Interviewer: The target is an acetyltransferase, ribosomal protein N-acetylase.

Target sequence: MSITTPPPVIHTHRLLLRPVRADDLKVAQAIHGDPQTNRYNPKGPSSLETTSSHLFNWIEHWKNKGFGYWAVCDRQQPEKVLGFGGLQDALFGSRSGLNLYFRFAVEAWGKGYASEMVEAALDLAFRHLARNEVIGLVRPDNLPSRRTLERARMTVDGELDDVPGQPHSLLYSLSAERYLSPESFM

Starting minibinder sequence: NDDVGPEDTPEGLAALAAAIKKIFNKAARKLRALGKDITNESYRKQNREMSRDLRKFFDKHPGFSQRVQVDGYATLIDLLLELKEELEAQ

Folding the sequences together gives this model.
Amino acid sequence: MSITTPPPVIHTHRLLLRPVRADDLKVAQAIHGDPQTNRYNPKGPSSLETTSSHLFNWIEHWKNKGFGYWAVCDRQQPEKVLGFGGLQDALFGSRSGLNLYFRFAVEAWGKGYASEMVEAALDLAFRHLARNEVIGLVRPDNLPSRRTLERARMTVDGELDDVPGQPHSLLYSLSAERYLSPESFM
Amino acid sequence: NDDVGPEDTPEGLAALAAAIKKIFNKAARKLRALGKDITNESYRKQNREMSRDLRKFFDKHPGFSQRVQVDGYATLIDLLLELKEELEAQ
Repeated sequence: MSITTPPPVIHTHRLLLRPVRADDLKVAQAIHGDPQTNRYNPKGPSSLETTSSHLFNWIEHWKNKGFGYWAVCDRQQPEKVLGFGGLQDALFGSRSGLNLYFRFAVEAWGKGYASEMVEAALDLAFRHLARNEVIGLVRPDNLPSRRTLERARMTVDGELDDVPGQPHSLLYSLSAERYLSPESFM
Repeated sequence: NDDVGPEDTPEGLAALAAAIKKIFNKAARKLRALGKDITNESYRKQNREMSRDLRKFFDKHPGFSQRVQVDGYATLIDLLLELKEELEAQ
């Protein structure tokens, strides 16, 4: 098995996945500050200060690691950002791992874009980065995101008290062994 | 038009530019003082502090449009990334 340098830009059937950059701040705020995209977020919509801080961290991860969260763009209109998501090294309590993240603009919902991006992220994680596991955190009542993870063959592998005073988030995971196996899906 | 605010005047924009310069220079001095002790967390800490300082500026100047506020934060991101490149090249 060979490990390859991940490509900075990935094309899927309908998407162009590119590294985030500072001039994404306007669209990142429009998405992360929208009450509808934060329906399950107990902290509520992001402020511009918070979004700016997160965007810097996302760009820095790319610079340090050579992979990170993408701006998820329309392949036919690359200037049109549909959402953000991808892979980033993270801590889950004391457990380190590779975090799968996604958040899409409301007008991009219901079109299978999250699943399309997730499949590209899993291919990156297991076939190019040679990682052992991908992890995703999701609030228990966020059924749309749970369905997306479950369609990608991820399963619940624990809980995390990530927001004190709130129900624990579900920790979904997928191992490299299971991803690369030809076994049937059950 | 939500793209123009009462403080989007030449005087207001000059005050914002001065605030951005002051905020960035403070962060830059702290990073340069660390020298070889700089870590990835050092940059993230300064980014958080700069973002908080700029938010405090806008709290005192509520007449800036959303467009101007976004441009201000993006400028700080670019300045800090540019400084990180400079320091890592040494």

Designer: All structures and binding effects discussed here are predictions, not measurements.

Interviewer: The first round changes the binder: N to Q at position 40, R to L at 44 and E to Q at 85. N40 hydrogen-bonds to target N64, R44 rests against target N57 and forms a salt bridge with target E60, and E85 pairs with target K63. Should I expect binding to stay intact or change?

Designer: Expect a change, much for the worse. No reliable binding arrangement emerges. Removing both charged side chains may be responsible, but the substitutions can't be judged separately. The starting design remains the parent sequence.

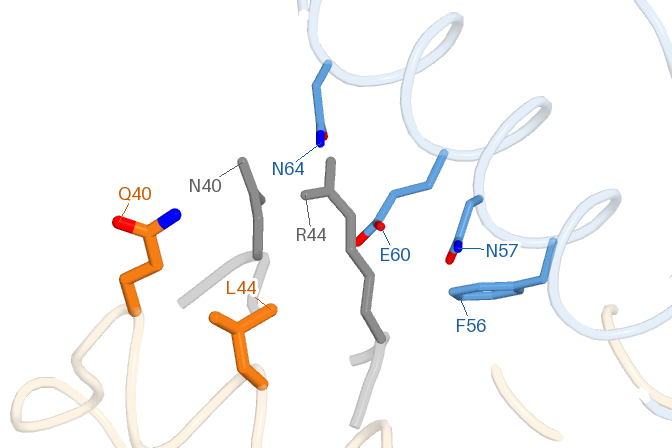
R to L at 44 and N to Q at 40 on the parent's pose, with old side chains gray, new ones orange, and target F56, N57, E60 and N64 blue. Only one of the repeated predictions is pictured each time, with dashes for its possible hydrogen bonds; the description keeps to bonds found in a majority of the models.

Interviewer: Next come R to Y at position 44, Q to I at 69 and I to Y at 77. R44 meets target N57 and E60, Q69 grazes target L48, and I77 nestles among target A22, S52, L55 and F56. How does predicted affinity respond?

Designer: It falls sharply, and the binder's placement becomes uncertain. Tyrosine may be too bulky for the largely nonpolar space around binder position 77, though this round doesn't isolate it.

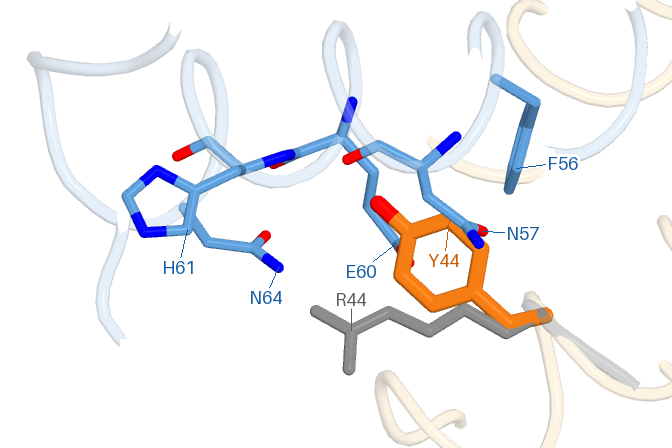
R to Y at 44 on the parent's pose, with target F56, N57, E60, H61 and N64.

Interviewer: Take R to D at position 48, L to N at 80 and K to Q at 84. R48 brushes target S53, L80 touches target F56, and K84 forms a salt bridge with target E60 and a hydrogen bond with target N64. Is complex formation favoured?

Designer: Disfavoured, in the prediction. The binder sits differently, and none of the new residues keeps a steady contact. Losing lysine's charge and leucine's nonpolar surface could both contribute.

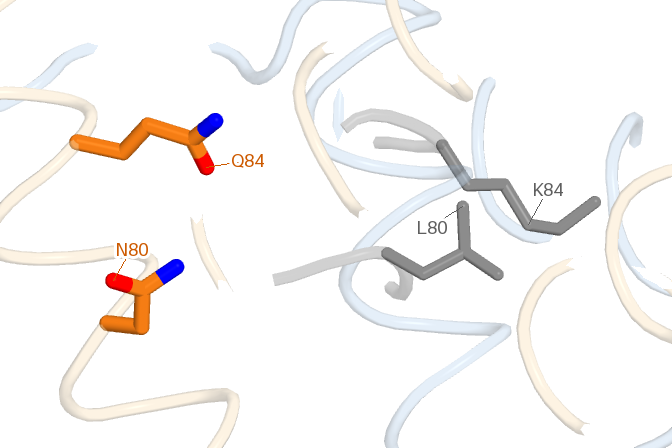
K to Q at 84 and L to N at 80, with the parent overlaid on the new pose.

Interviewer: Consider N to Y at position 47, D to E at 53 and A to K at 74. N47 hydrogen-bonds to the backbone of target S53 and touches target F56. Binder D53 has no lasting contact, and A74 skims target A22 and L25. Does this favour binding?

Designer: It strongly disfavours predicted binding, leaving no dependable pose. A long, charged lysine beside those nonpolar target residues is one possible cause, but any of the substitutions could matter.

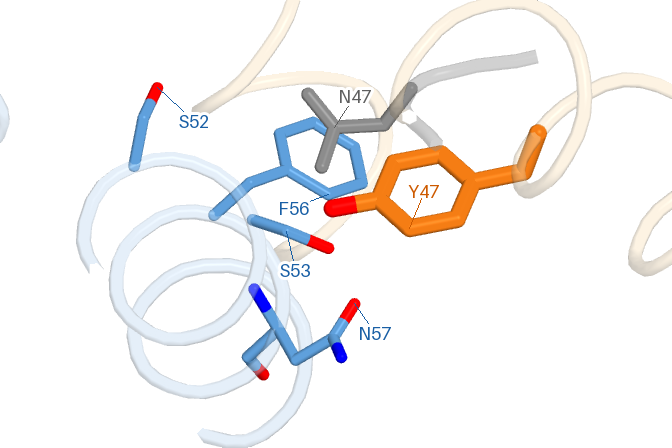
N to Y at 47 on the parent's pose, with target S52, S53, F56 and N57.

Interviewer: What about R to H at position 44 alone, replacing the arginine that meets target N57 and E60? Should binding stay intact?

Designer: It is predicted to stay about the same. Histidine lies against target F56, N57 and E60 without the salt bridge, suggesting that this bridge is dispensable. The parent sequence keeps arginine.

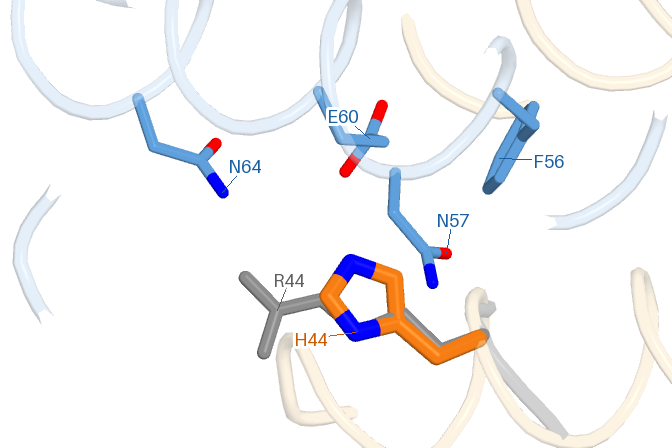
R to H at 44, with target F56, N57, E60 and N64.

Interviewer: V70, in the binder's third helix, fits against target L25, K26 and L48. What does V to M at position 70 do to predicted affinity?

Designer: It drops steeply. Methionine still touches target K26 and L48, but trades L25 for Q29. Compact, branched valine seems to fit this patch in a way the longer side chain cannot.

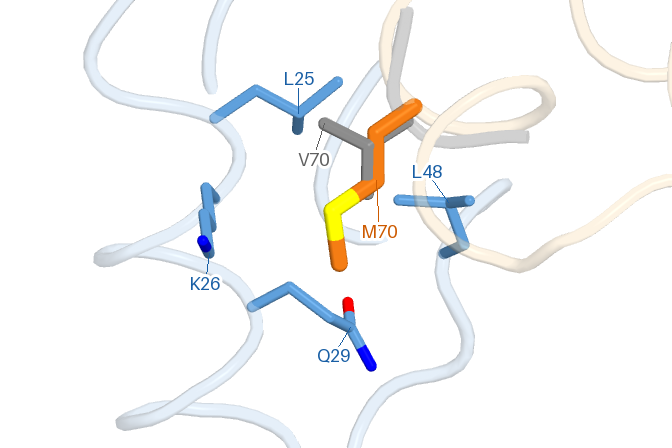
V to M at 70, with target L25, K26, Q29 and L48.

Interviewer: Along that helix, L80 leans on target F56. Is complex formation favoured or disfavoured by L to A at position 80?

Designer: Favoured, according to the prediction. Alanine still touches target F56. The binder gains a backbone hydrogen bond from its R52 to target E49, while its Y43 loses contact with target F56. A smaller side chain may let the helices settle more comfortably. This becomes the parent sequence.

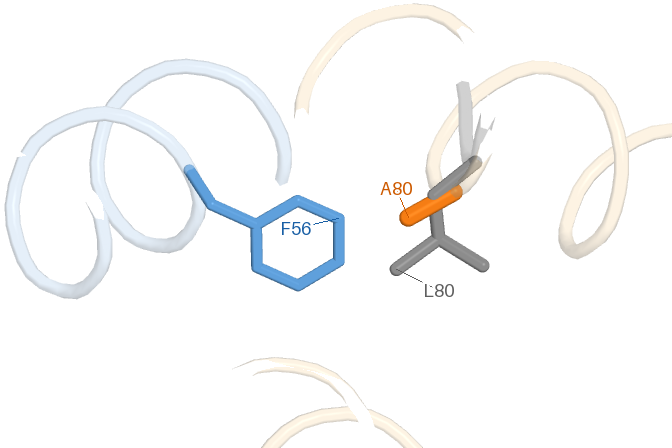
L to A at 80, with target F56.

Interviewer: S51, in the binder's second helix, only brushes target E49 and S52. Does S to A at position 51 favour or disfavour binding?

Designer: It heavily disfavours predicted binding, and no convincing pose remains. Those faint contacts don't explain so large an effect, though the lost hydroxyl may have a polar role.

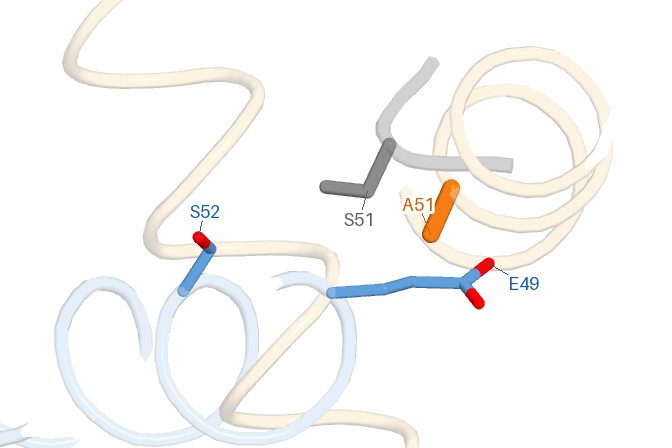
S to A at 51 on the parent's pose, with target E49 and S52.

Interviewer: Now N to Y at position 40, D to N at 78 and L to M at 81. N40 just reaches target E60 and N64, D78 grazes target A22, and L81 rests on target F56 and I59. Should I expect binding to change?

Designer: Yes, it is predicted to get much worse, with no trustworthy placement. Replacing leucine may disturb the nonpolar packing, but the accompanying substitutions leave the cause open.

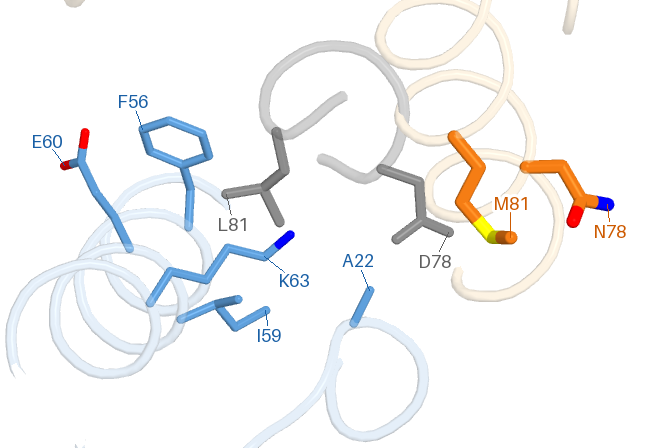
L to M at 81 and D to N at 78 on the parent's pose, with target A22, F56, I59, E60 and K63.

Interviewer: This round combines R to K at position 44, N to Y at 47 and D to Y at 78. R44 contacts target N57 and E60, N47 touches target F56, and D78 skims target A22. Describe the change in predicted affinity.

Designer: It rises, making this the parent sequence. K44 keeps only target N57. Y47 lies across target S52, S53 and F56, hydrogen-bonding to S52, while Y78 covers target A22 and hydrogen-bonds to target D23. Binder Y43 regains target F56, and binder S51 hydrogen-bonds to target S53.

The tyrosines plausibly help by combining broad rings with hydroxyls, though neither is isolated. Y47 also appeared in an earlier losing combination, so that loss probably depended on its context.

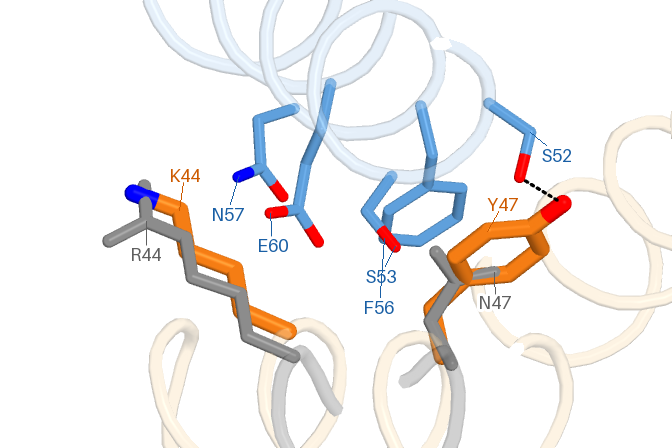
N to Y at 47 and R to K at 44, with target S52, S53, F56, N57 and E60.

Interviewer: With K44 resting on target N57, is complex formation favoured by the reversal, K to R at position 44?

Designer: Predicted formation is essentially unaffected. Arginine restores the salt bridge to target E60, while binder L81 loses its contact with target K63. Again the bridge seems to bring little net benefit, and lysine stays.

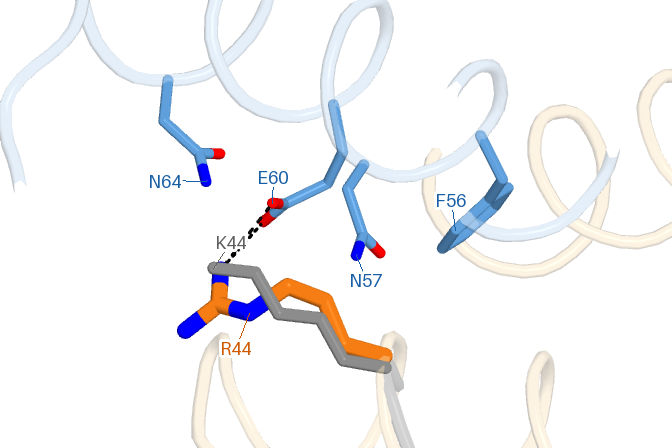
K to R at 44, with target F56, N57, E60 and N64.

Interviewer: Binder R52 hardly reaches target E49. Does R to H at position 52 favour or disfavour binding?

Designer: Neither, as modelled. Histidine hydrogen-bonds to target E49, but that may merely replace bonds to water. The parent sequence is unchanged.

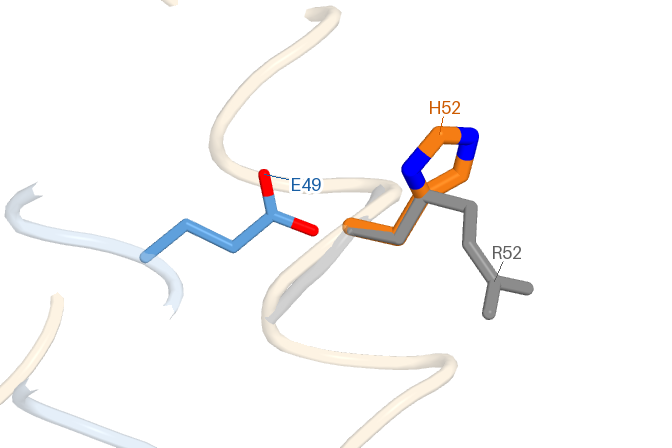
R to H at 52, with target E49.

Interviewer: Next are N to Y at position 40, Y to W at 47 and Q to L at 69. N40 grazes target E60 and N64, Y47 engages target S52, S53 and F56, and Q69 brushes target L48. Should binding stay intact?

Designer: Expect it to worsen. Y40 remains peripheral, L69 settles against target L48, and W47 covers the same patch but moves its hydrogen bond from target S52 to S53. Binder R52 regains its backbone bond with target E49, yet binder Y43, K44 and S51 lose their respective contacts with target F56, N57 and S53. The larger ring may displace its neighbours, although it isn't tested alone.

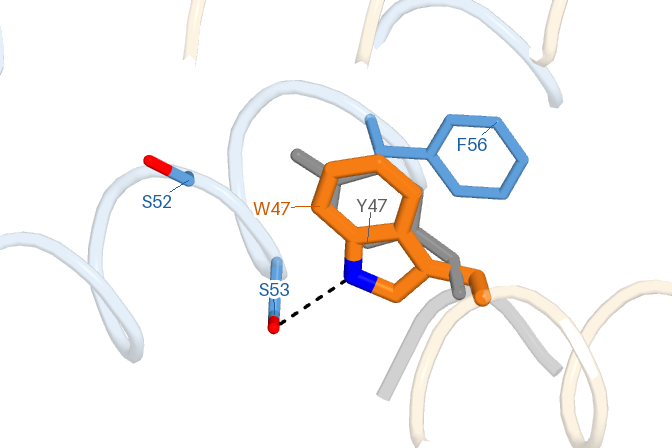
Y to W at 47, with target S52, S53 and F56.

Interviewer: Take R to H at position 55, L to Y at 81 and K to S at 84. R55 forms a salt bridge with target E49, L81 lies against target F56, I59 and K63, and K84 bonds with target E60 and N64. What happens to predicted affinity?

Designer: It falls a long way. The binder shifts, none of the new residues holds a contact, and binder K44, Y47 and S51 lose interactions too. Removing salt bridges while enlarging a packed leucine probably unseats the helices.

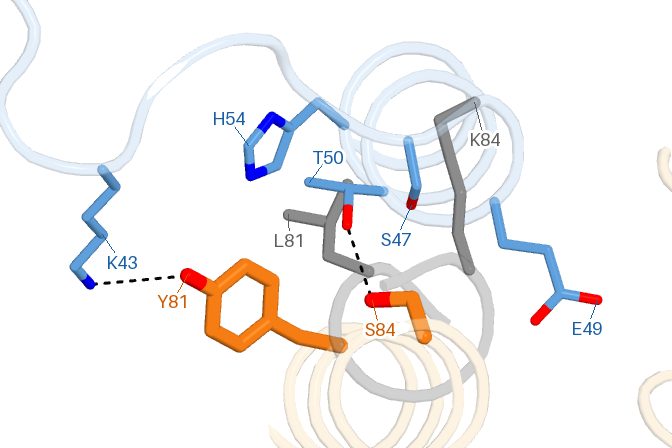
L to Y at 81 and K to S at 84, with the parent overlaid on the new pose near target K43, S47, E49, T50 and H54.

Interviewer: Binder S51 hydrogen-bonds to target S53 in the parent sequence. Is complex formation favoured by S to N at position 51?

Designer: Strongly disfavoured in the prediction, with no reliable pose. Since alanine also fared badly, this position seems to need both small size and a hydroxyl.

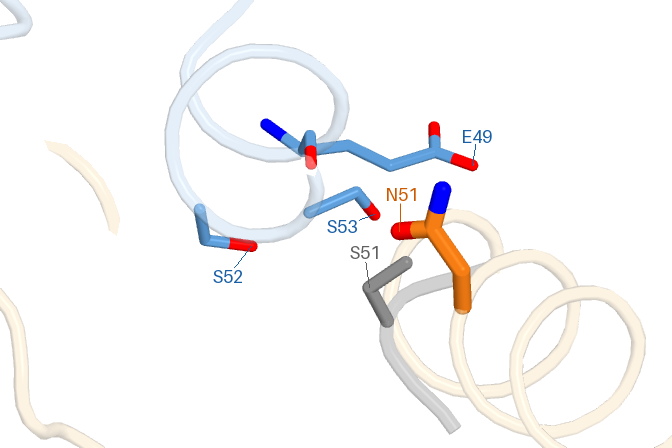
S to N at 51 on the parent's pose, with target E49, S52 and S53.

Interviewer: Does K to Y at position 44, replacing the lysine against target N57, favour or disfavour binding?

Designer: It does neither to any clear extent in the prediction. Tyrosine touches target S53, F56 and N57, while binder Y43 loses target F56, so gain and loss may cancel. Lysine stays.

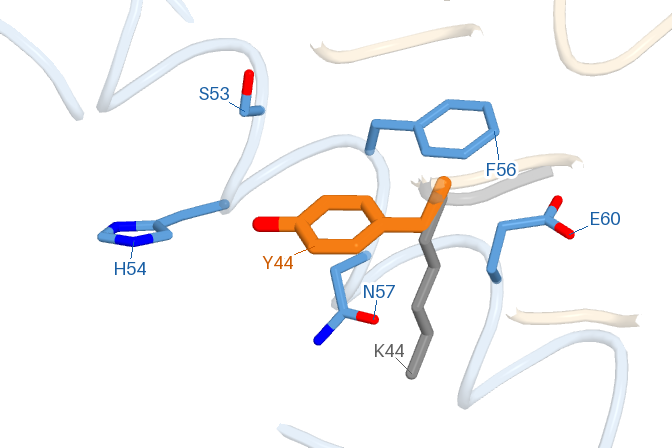
K to Y at 44, with target S53, H54, F56, N57 and E60.

Interviewer: Which design comes out best overall?

Designer: The one carrying L to A at position 80, R to K at 44, N to Y at 47 and D to Y at 78. Its predicted binding is far better than the starting design's, and its interface is modelled with confidence.

Final sequence: NDDVGPEDTPEGLAALAAAIKKIFNKAARKLRALGKDITNESYKKQYREMSRDLRKFFDKHPGFSQRVQVDGYATLIYLALELKEELEAQ

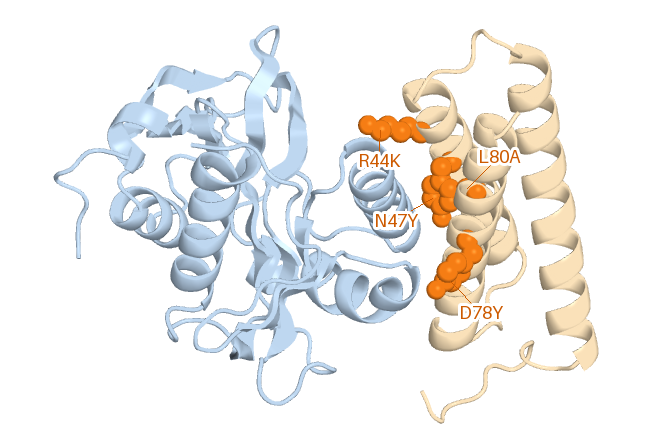
The whole final complex, with the target pale blue, the binder pale orange and side chains that differ from the start as orange spheres.

Interviewer: What does this target want from a binder?

Designer: The predictions favour two helices surrounding target F56 with binder Y43, Y47, I77, A80 and L81, with alanine preferred over leucine at 80. Compact V70 suits the patch around target L25 and L48, and aromatic Y73 covers target L48, E49 and S52. Tyrosines at binder positions 47 and 78, gained together, offer both packing and hydrogen bonds.

Among the binder's polar residues, the predictions favour serine at 51. Positive R55 and K84 face target E49 and E60 and look worth keeping, though they were only replaced in combinations. Position 44 is permissive, accepting arginine, histidine, lysine or tyrosine.

The predictions argue against methionine at binder position 70 and alanine or asparagine at 51. Less certainly, because those substitutions came in groups, they discourage tryptophan at 47, lysine at 74, tyrosine at 77 and replacing leucine at 81.